# Antibody Fv design against a VOC domain-containing protein from Cytophagales

Target sequence: MDHSILNICLLVKDYNEAIDFYVQKLNFQLKEDTPISECKRWVTVTPGNKSECSIVLNKVDLDLEHLVGKQAGGKVLFIVQTSDVEQDYQLFLSKGVVIDQKPLNLPHGKVMIIRDLYGNKIDYIEK

Starting Fv, numbered sequentially along each chain: VH: QVQLVQSGAEVKKPGSSVKVSCKVSGGTFKYYAMNWVRQAPGQGLEWMGRINPYLGKTNYAQKFQGRVTITADESTSTAYMELSSLRSEDTAVYYCARFDSPVDAKIWGQGTMVTVSS VL: DIQMTQSPSSLSASVGDRVTITCQASQDISDVLNWYQHKPGKAPNLLISDASKLLTGVPSRFSGSGSGTHFTFTISSLQPEDIATYYCQHIGGSGERTFGQGTKLEIK

A model of the two together, with the target as the first chain:
């Protein structure tokens, strides 16, 4: 069976503001940015070069903007594995990233929950 | 306000090279592709190539492949287009432009006249 | 290697006239075609994206239509300020852009 998740889609209001937040605030890497048409771009970001799955930034039209930030119904949208969640916490705090849950030791690892620019929750886990 | 400010006019001999600069002021440089377009006297617009400053990825029009080099310097927020082996047909106004912005934020430089004459 | 061919290369019309410019692509480009207005001494100005989408602030007398290889740009009632050269333009999959040869529009 040769299936894998290639991308997950993130609804955004604007490509560039989302790129800036994810790259500058969260230290993601911009992987691809190619125009499809004048109004549409193929934009992917990744939390790191070891990630097999990347995030496609999917810009919505005005009538769907109310769904931005609400893809997971207020739950965690995706989980990032990190080697040092305390280091990530200090970085994100210095960048003004909203921290919903400071680093917390749990039996399965140390976890932290942050919010992106649209209020999506992202779980960081150190195992 | 984002502005694209280009270097001044140049006069060149056939066989030489020209390097035109395009400085971004009032906005973010590194995530936006910079495009180069020229217009020869009495001719239409002609796309030459682009660079994404963050990715370092360049794409060139087939016509200019091998003669054009587009580079970017994030520390100065400046993109460059160098055209080599100049001919009289390369006499044109050269523009830098950002096309990959939101539709209502397309931005062009003021143009740089390059004249190639003996 | 997509080529864009505009017709006519130049056009004279009177104020109030309906003006039509066509653009032919050498292969199917779906609706990935833009229309630019270029006035002397100014930067080119995007009027229509993706064959038919009118940009914010562009007068409603401008319109575009078409898909595939044949595209049409129309000014429903020509105004004196519409004197310009008009270009169709396609964006390829690697971000390359191809302009048509242009149509110079003049007022009689």
């Amino acid at each position: 069976m040769d299936h894998s998740i290639l991308n997950i889609c993130l609804l955004v209001k604007d490509y560039n503001e989302a790129i800036d937040f994810y790259v500058q605030k969260l230290n993601f890497q911009l992987k691809e940015d190619t125009p499809i048409s004048e109004c549409k771009r193929w934009v992917t970001v990744t939390p790191g070069n070891k990630s097999e799955c990347s995030i496609v930034l999917n810009k919505v039209d005005l009538d769907l903007e109310h769904l931005v930030g609400k893809q997971a119904g207020g739950k965690v949208l995706f989980i990032v594995q990190t080697s040092d969640v305390e280091q990530d916490y200090q970085l994100f705090l210095s960048k003004g990233v909203v921290i919903d849950q400071k680093p917390l030791n749990l039996p399965h690892g140390k976890v932290m929950i942050i919010r992106d620019l649209y209020g999506n929750k992202i779980d960081y886990i150190e195992k | 306000q984002v502005q694209l400010v280009q270097s001044g006019a140049e006069v060149k001999k056939p066989g030489s090279s020209v390097k035109v600069s395009c400085k971004v002021s009032g906005g973010t440089f590194k995530y936006y592709a910079m495009n180069w377009v020229r217009q020869a006297p009495g001719q239409g617009l002609e796309w030459m190539g682009r660079i994404n400053p963050y990715l370092g990825k360049t794409n060139y029009a087939q016509k200019f492949q091998g003669r054009v080099t587009i580079t970017a310097d994030e520390s100065t927020s400046t993109a460059y287009m160098e055209l080599s082996s100049l001919r009289s047909e390369d006499t044109a106004v050269y523009y830098c432009a950002r096309f990959d912005s939101p539709v209502d934020a397309k931005i062009w430089g003021q143009g740089t006249m390059v004249t190639v004459s003996s | 290697d997509i080529q864009m061919t505009q017709s006519p290369s130049s056009l004279s019309a009177s104020v109030g006239d309906r003006v039509t410019i066509t653009c032919q692509a050498s292969q199917d480009i779906s609706d990935v075609l833009n229309w630019y207005q270029h006035k002397p001494g100014k930067a080119p100005n995007l009027l229509i994206s993706d064959a038919s989408k009118l940009l914010t602030g562009v007068p409603s007398r401008f319109s575009g239509s078409g898909s595939g290889t044949h595209f049409t740009f129309t000014i429903s009632s020509l105004q004196p300020e519409d004197i310009a050269t008009y270009y169709c333009q396609h964006i390829g999959g690697s971000g390359e852009r191809t302009f048509g040869q242009g149509t110079k529009l003049e007022i009689k």

The structures and binding effects described here are a prediction model's presumably reasonable estimates, and none has been measured.

## Light CDR3 and the target's strand and loop

Light I91H ranks far worse than the starting design, which serves as the first baseline. Light Ile91 rests against target Pro35, Ser37 and Glu38, where a strand runs into a loop. The histidine cannot be placed reliably, so a poor fit for its polar ring is only an inference.

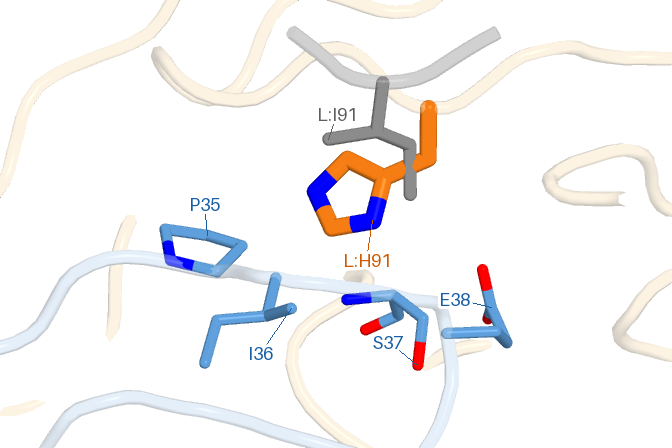
Light I91H beside target Pro35, Ser37 and Glu38, with the old side chain gray, the new one orange and target residues blue. Here and below, any dashes link polar atoms that lie close in one sampled model; the description keeps to bonds found in a majority of the models.

With light G95T, predicted affinity is lower. The glycine grazes target Thr34 and Pro35, and the threonine's position is uncertain. A branched side chain may crowd the strand or restrict the binder's backbone.

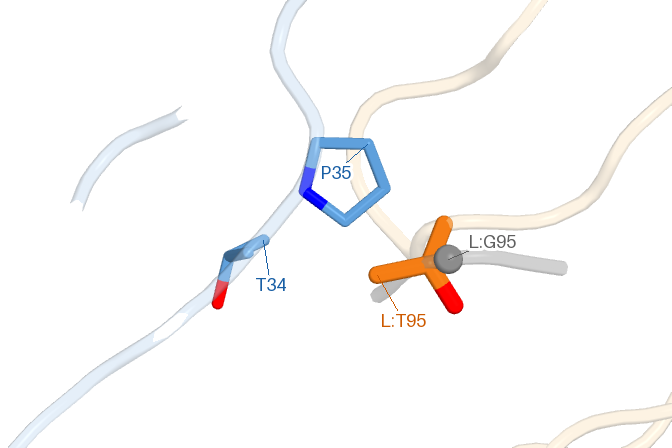
Light G95T near target Thr34 and Pro35.

## Heavy CDR1 and the helix

Heavy Y31S brings a predicted loss. The tyrosine lies along Ile19, Val23 and Gln24 of the target helix and hydrogen-bonds to Gln24. Serine has no dependable placement and is probably too small to cover that surface.

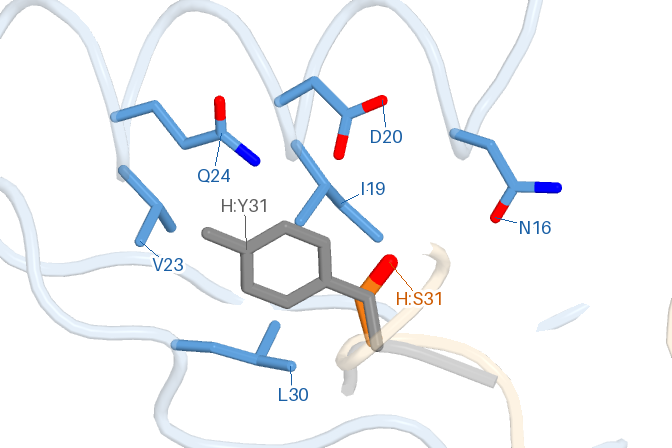
Heavy Y31S facing target Ile19, Val23 and Gln24.

Combining heavy Y31R, Y32T and R50N makes the modelled interaction far weaker. Besides removing the ring of heavy Tyr31, it takes away heavy Tyr32, which contacts and hydrogen-bonds to target Asn16, and heavy Arg50, which brushes target Asp33 and Pro35. The new arrangement is unresolved, and no single replacement can be blamed.

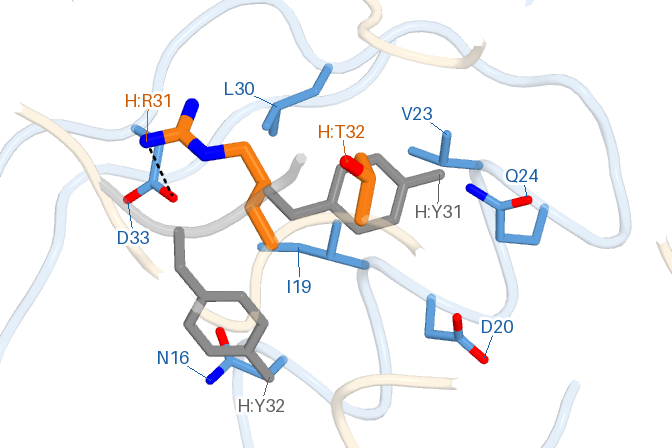
Heavy Y31R and Y32T with target Asn16, Ile19, Val23 and Gln24.

## Around target Pro35

Light I91F ranks worse. The isoleucine's contacts with target Pro35, Ser37 and Glu38 give way to an uncertain geometry. Since phenylalanine is hydrophobic too, this result and the histidine's suggest that the site prefers a compact aliphatic shape to a ring.

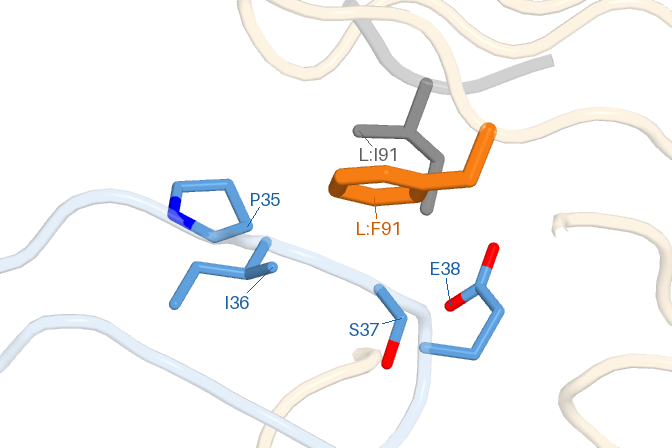
Light I91F against target Pro35 through Glu38.

Heavy A33M with light G93S gives a large predicted gain and becomes the baseline. Where the alanine makes no consistent contact, methionine reaches target Asp33 and Pro35. The light-chain serine only skims target Thr34, much as glycine skims Thr34 and Pro35. Added packing on the strand is a plausible cause, though neither replacement is tested alone. The gain comes despite losing the hydrogen bonds from heavy Tyr32 to target Asn16 and light Asp50 to target Ser37, and heavy Val103's contact with target Cys39.

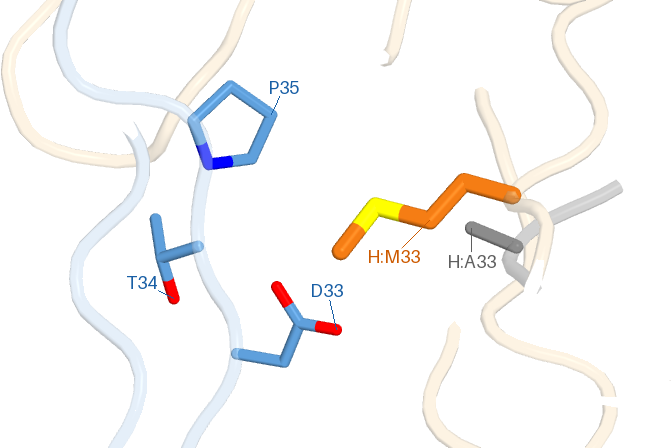
Heavy A33M beside target Asp33, Thr34 and Pro35.

## Heavy CDR1 and CDR2 along the helix

Heavy K30R with light S93I leaves predicted affinity about the same, and neither is kept. Arginine turns the lysine's faint contact with target Gln24 into a hydrogen bond, while isoleucine extends a glancing contact with target Thr34 to Pro35 and Ile36. The new bond may gain little over bonding to water.

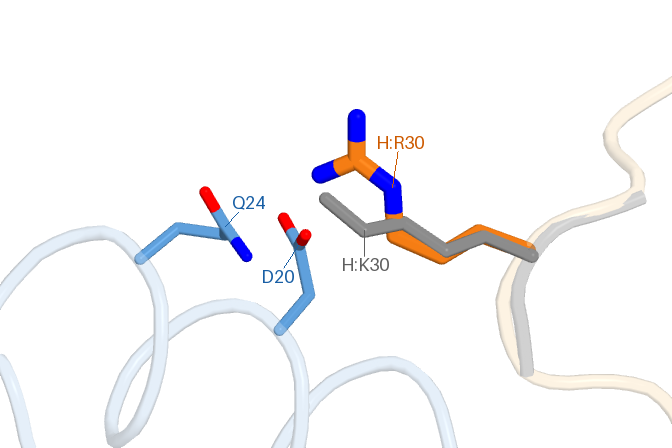
Heavy K30R near target Asp20 and Gln24.

Heavy Y32H causes a large predicted loss. Tyrosine sits against target Asn16, which the smaller histidine scarcely reaches, and added contact between heavy Tyr31 and target Gln24 does not compensate. The baseline already lacks the hydrogen bond to target Asn16, so the tyrosine's bulk may be what matters.

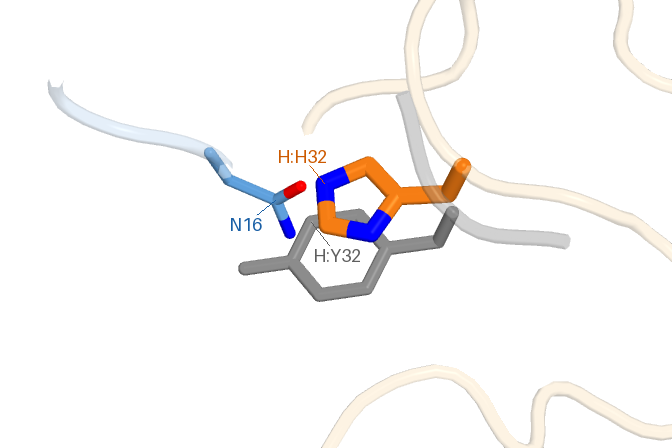
Heavy Y32H next to target Asn16.

The variant carrying heavy Y54R and D100W ranks far worse. Heavy Tyr54 covers target Val23 and Leu30, whereas heavy Asp100 only grazes target Arg41. Neither new residue is positioned with confidence. A charge on the hydrophobic patch, extra bulk in heavy CDR3, or both could be responsible.

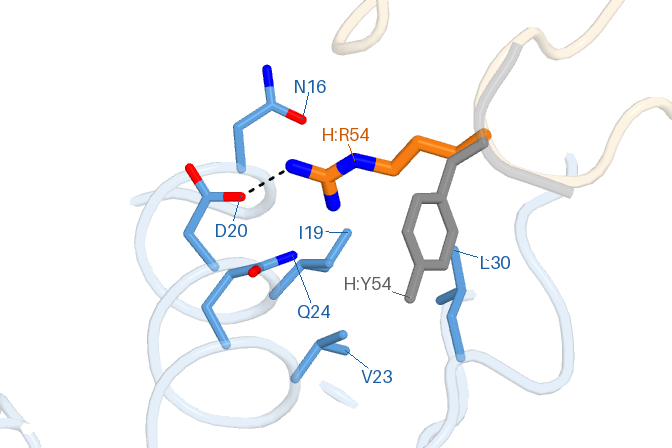
Heavy Y54R with target Val23, Leu30 and nearby helix residues.

Predicted affinity is lower for heavy R50W with Y54V. The arginine's packing against target Pro35 gives way to a marginal tryptophan contact with Thr34. Valine keeps target Leu30 but loses Val23. Heavy Leu55 picks up target Glu32, apparently too little to offset the reduced coverage.

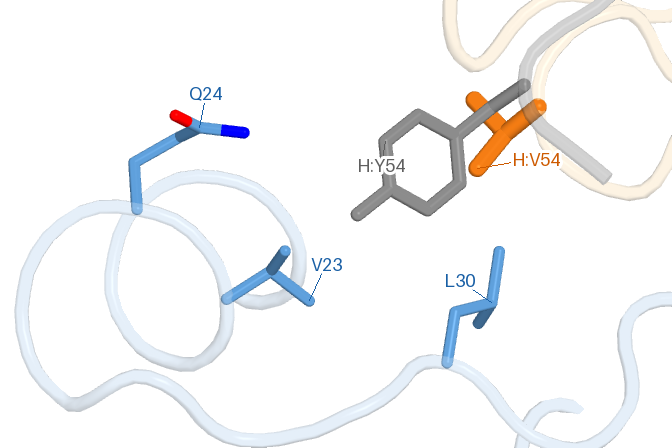
Heavy Y54V beside target Val23, Gln24 and Leu30.

## Light CDR2 and the target loop

Light D50W makes the modelled interaction much weaker. In this baseline the aspartate lies just within reach of target Ser37, Glu38 and Cys39, and those faint contacts do not explain so large a loss. Tryptophan, which has no reliable placement, may be too bulky here.

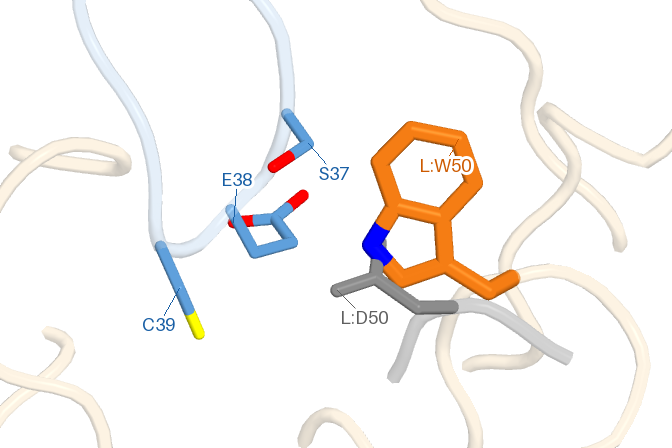
Light D50W at target Ser37, Glu38 and Cys39.

## The helix around target Asp20

Heavy Y31W with Y32L ranks worse. In the baseline, heavy Tyr31 lies on target Asn16, Ile19 and Asp20 and hydrogen-bonds to Asp20 and Gln24. Tryptophan spreads farther, onto target Val23 and Gln24, and adds a backbone hydrogen bond to Arg41, but loses the bond to Gln24. Leucine retains heavy Tyr32's contact with target Asn16. The broader footprint does not translate into a gain, and the contacts leave the cause unclear.

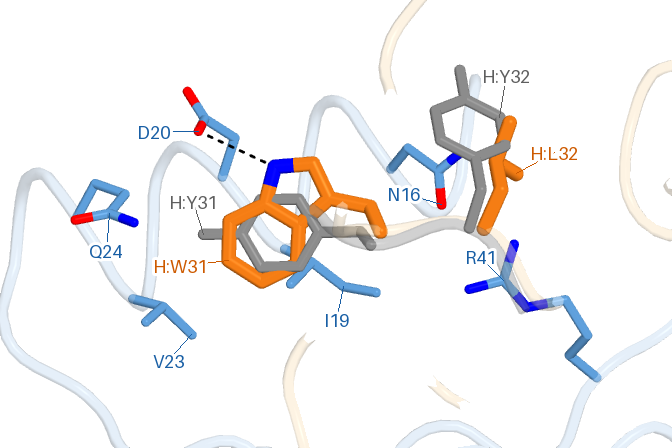
Heavy Y31W and Y32L with target Asn16, Asp20, Gln24 and Arg41.

For heavy Y31Q, predicted affinity is far lower. Glutamine still touches and hydrogen-bonds to target Asp20 but gives up Asn16, Ile19 and the Gln24 bond. Heavy Tyr54 now bonds to target Gln24 and heavy Leu55 meets target Glu32, without rescuing the variant. As with serine, a polar group seems a poor substitute for the ring.

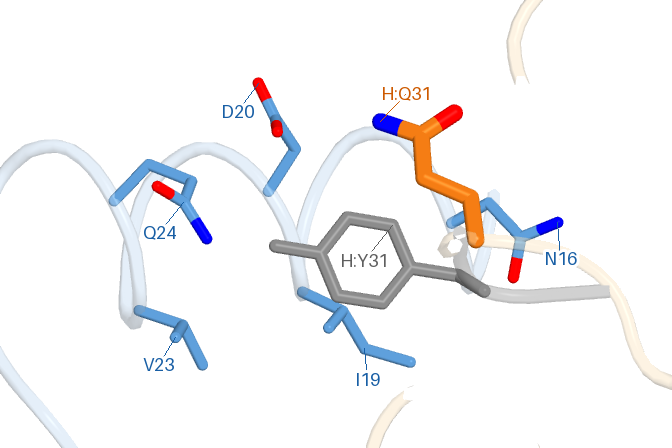
Heavy Y31Q facing target Asn16, Ile19, Asp20 and Gln24.

## The target strand and loop from Asp33 to Cys39

Together, heavy M33A, N52Q and F99Y strengthen the modelled interaction, and all are carried forward. Returning to alanine surrenders the methionine's contacts with target Asp33 and Pro35. However, the longer glutamine packs against and hydrogen-bonds to target Asp33, which asparagine hardly reaches, and tyrosine settles onto target Glu38 and Cys39, where phenylalanine only brushes Glu38.

Elsewhere, hydrogen bonds form from heavy Ser101 to target Asp14 and from light Asp50 to target Ser37, while light Asn34 and Ser49 stop packing against target Glu38. Glutamine may take over the methionine's role on the strand, but the individual contributions cannot be separated.

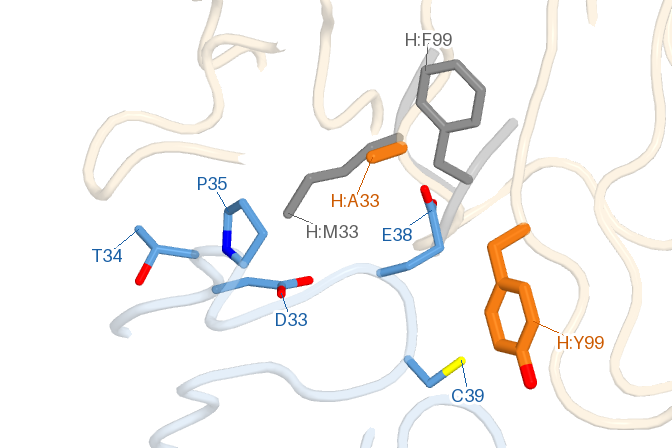
Heavy M33A and F99Y with target Asp33, Pro35, Glu38 and Cys39.

Light V32F, I91V and S93G amount to a predicted loss. Phenylalanine moves light position 32 from target Ser37 to Ile36. The shorter light Val91 holds target Ser37 but lets go of Pro35 and Glu38, and light position 93 remains peripheral. Thinner packing around the loop is a likely reason, though no replacement is isolated.

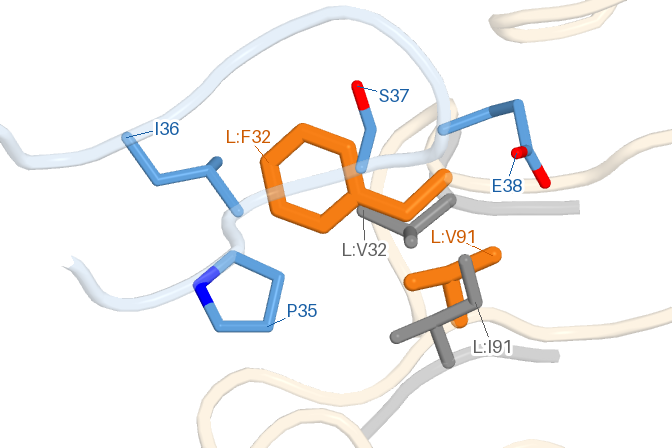
Light I91V and V32F along target Pro35 through Glu38.

## Heavy CDR3 near target Asp14 and Glu17

Heavy P102K ranks better and joins the baseline. Proline makes only passing contact with target Asp14, whereas lysine forms a salt bridge with target Glu17. Its long, positively charged side chain appears well matched to this acidic end of the helix.

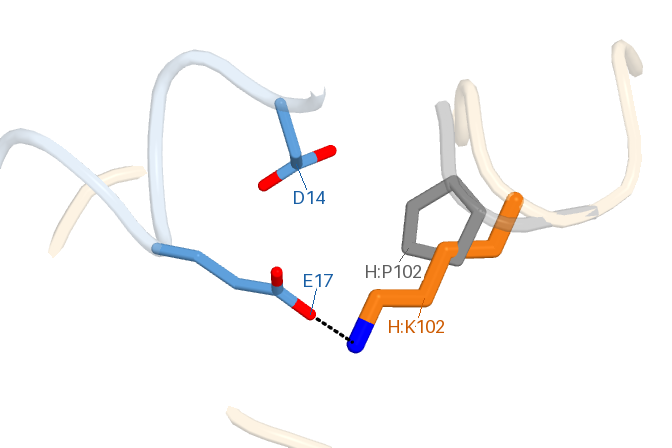
Heavy P102K near target Asp14 and Glu17.

Heavy S101D leaves the ranking essentially unchanged and is not adopted. Serine hydrogen-bonds to target Asp14. Aspartate instead puts a like charge beside that residue while forming a salt bridge with target Lys59, so repulsion and attraction may cancel.

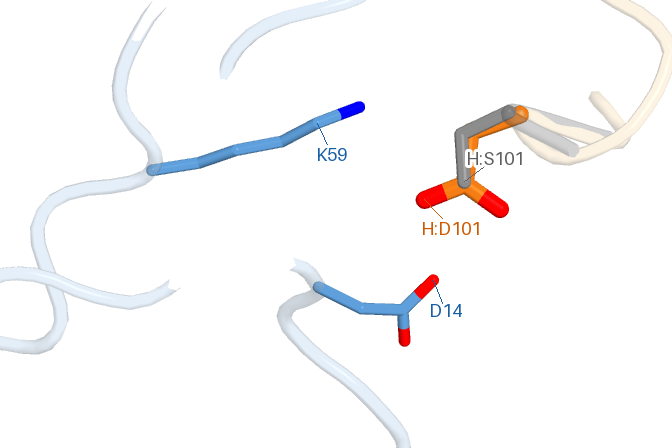
Heavy S101D with target Asp14 and Lys59.

## The whole interface

The best design carries heavy N52Q, F99Y and P102K and light G93S. It ranks far better than the start, and its interface is predicted with confidence.

Final sequence: VH: QVQLVQSGAEVKKPGSSVKVSCKVSGGTFKYYAMNWVRQAPGQGLEWMGRIQPYLGKTNYAQKFQGRVTITADESTSTAYMELSSLRSEDTAVYYCARYDSKVDAKIWGQGTMVTVSS VL: DIQMTQSPSSLSASVGDRVTITCQASQDISDVLNWYQHKPGKAPNLLISDASKLLTGVPSRFSGSGSGTHFTFTISSLQPEDIATYYCQHIGSSGERTFGQGTKLEIK

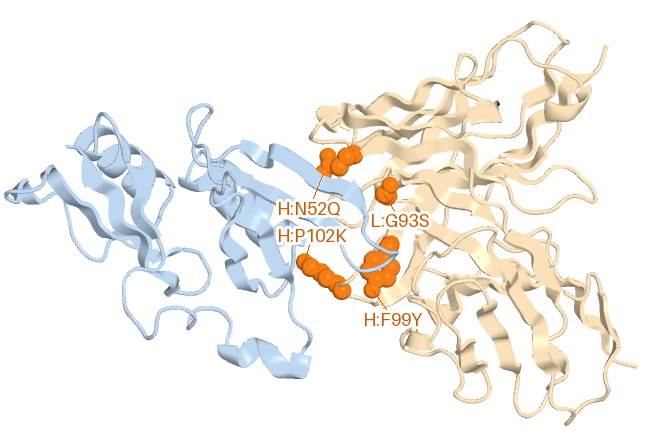
The final complex, with the target pale blue, the binder pale orange and side chains that differ from the start as orange spheres.

Along the target helix, the predictions favor tyrosines: heavy Tyr31 for ring packing and hydrogen bonds to target Asp20 and Gln24, heavy Tyr32 near target Asn16, and heavy Tyr54 over target Val23 and Leu30, assisted by heavy Leu55. They also favor a positive charge at heavy position 102 opposite target Glu17, the only gain traced to a single replacement.

On the strand, the favored designs reach target Asp33 through heavy Met33 or, in the best design, heavy Gln52. In the loop, target Glu38 is held by salt bridges from heavy Lys106 and light Arg97, a hydrogen bond from light Asn34, and packing from heavy Tyr99, light Leu46 and light Ile91. Light Val32 and Asp50 meet target Ser37. Several of these binder residues are never varied, so their importance rests on modelled contacts alone.

The predictions argue against replacing the helix-facing tyrosines, putting rings at light positions 50 and 91, or exchanging light Gly95 for threonine. An extra hydrogen bond or salt bridge does not by itself ensure higher predicted affinity, particularly when it brings like charges together.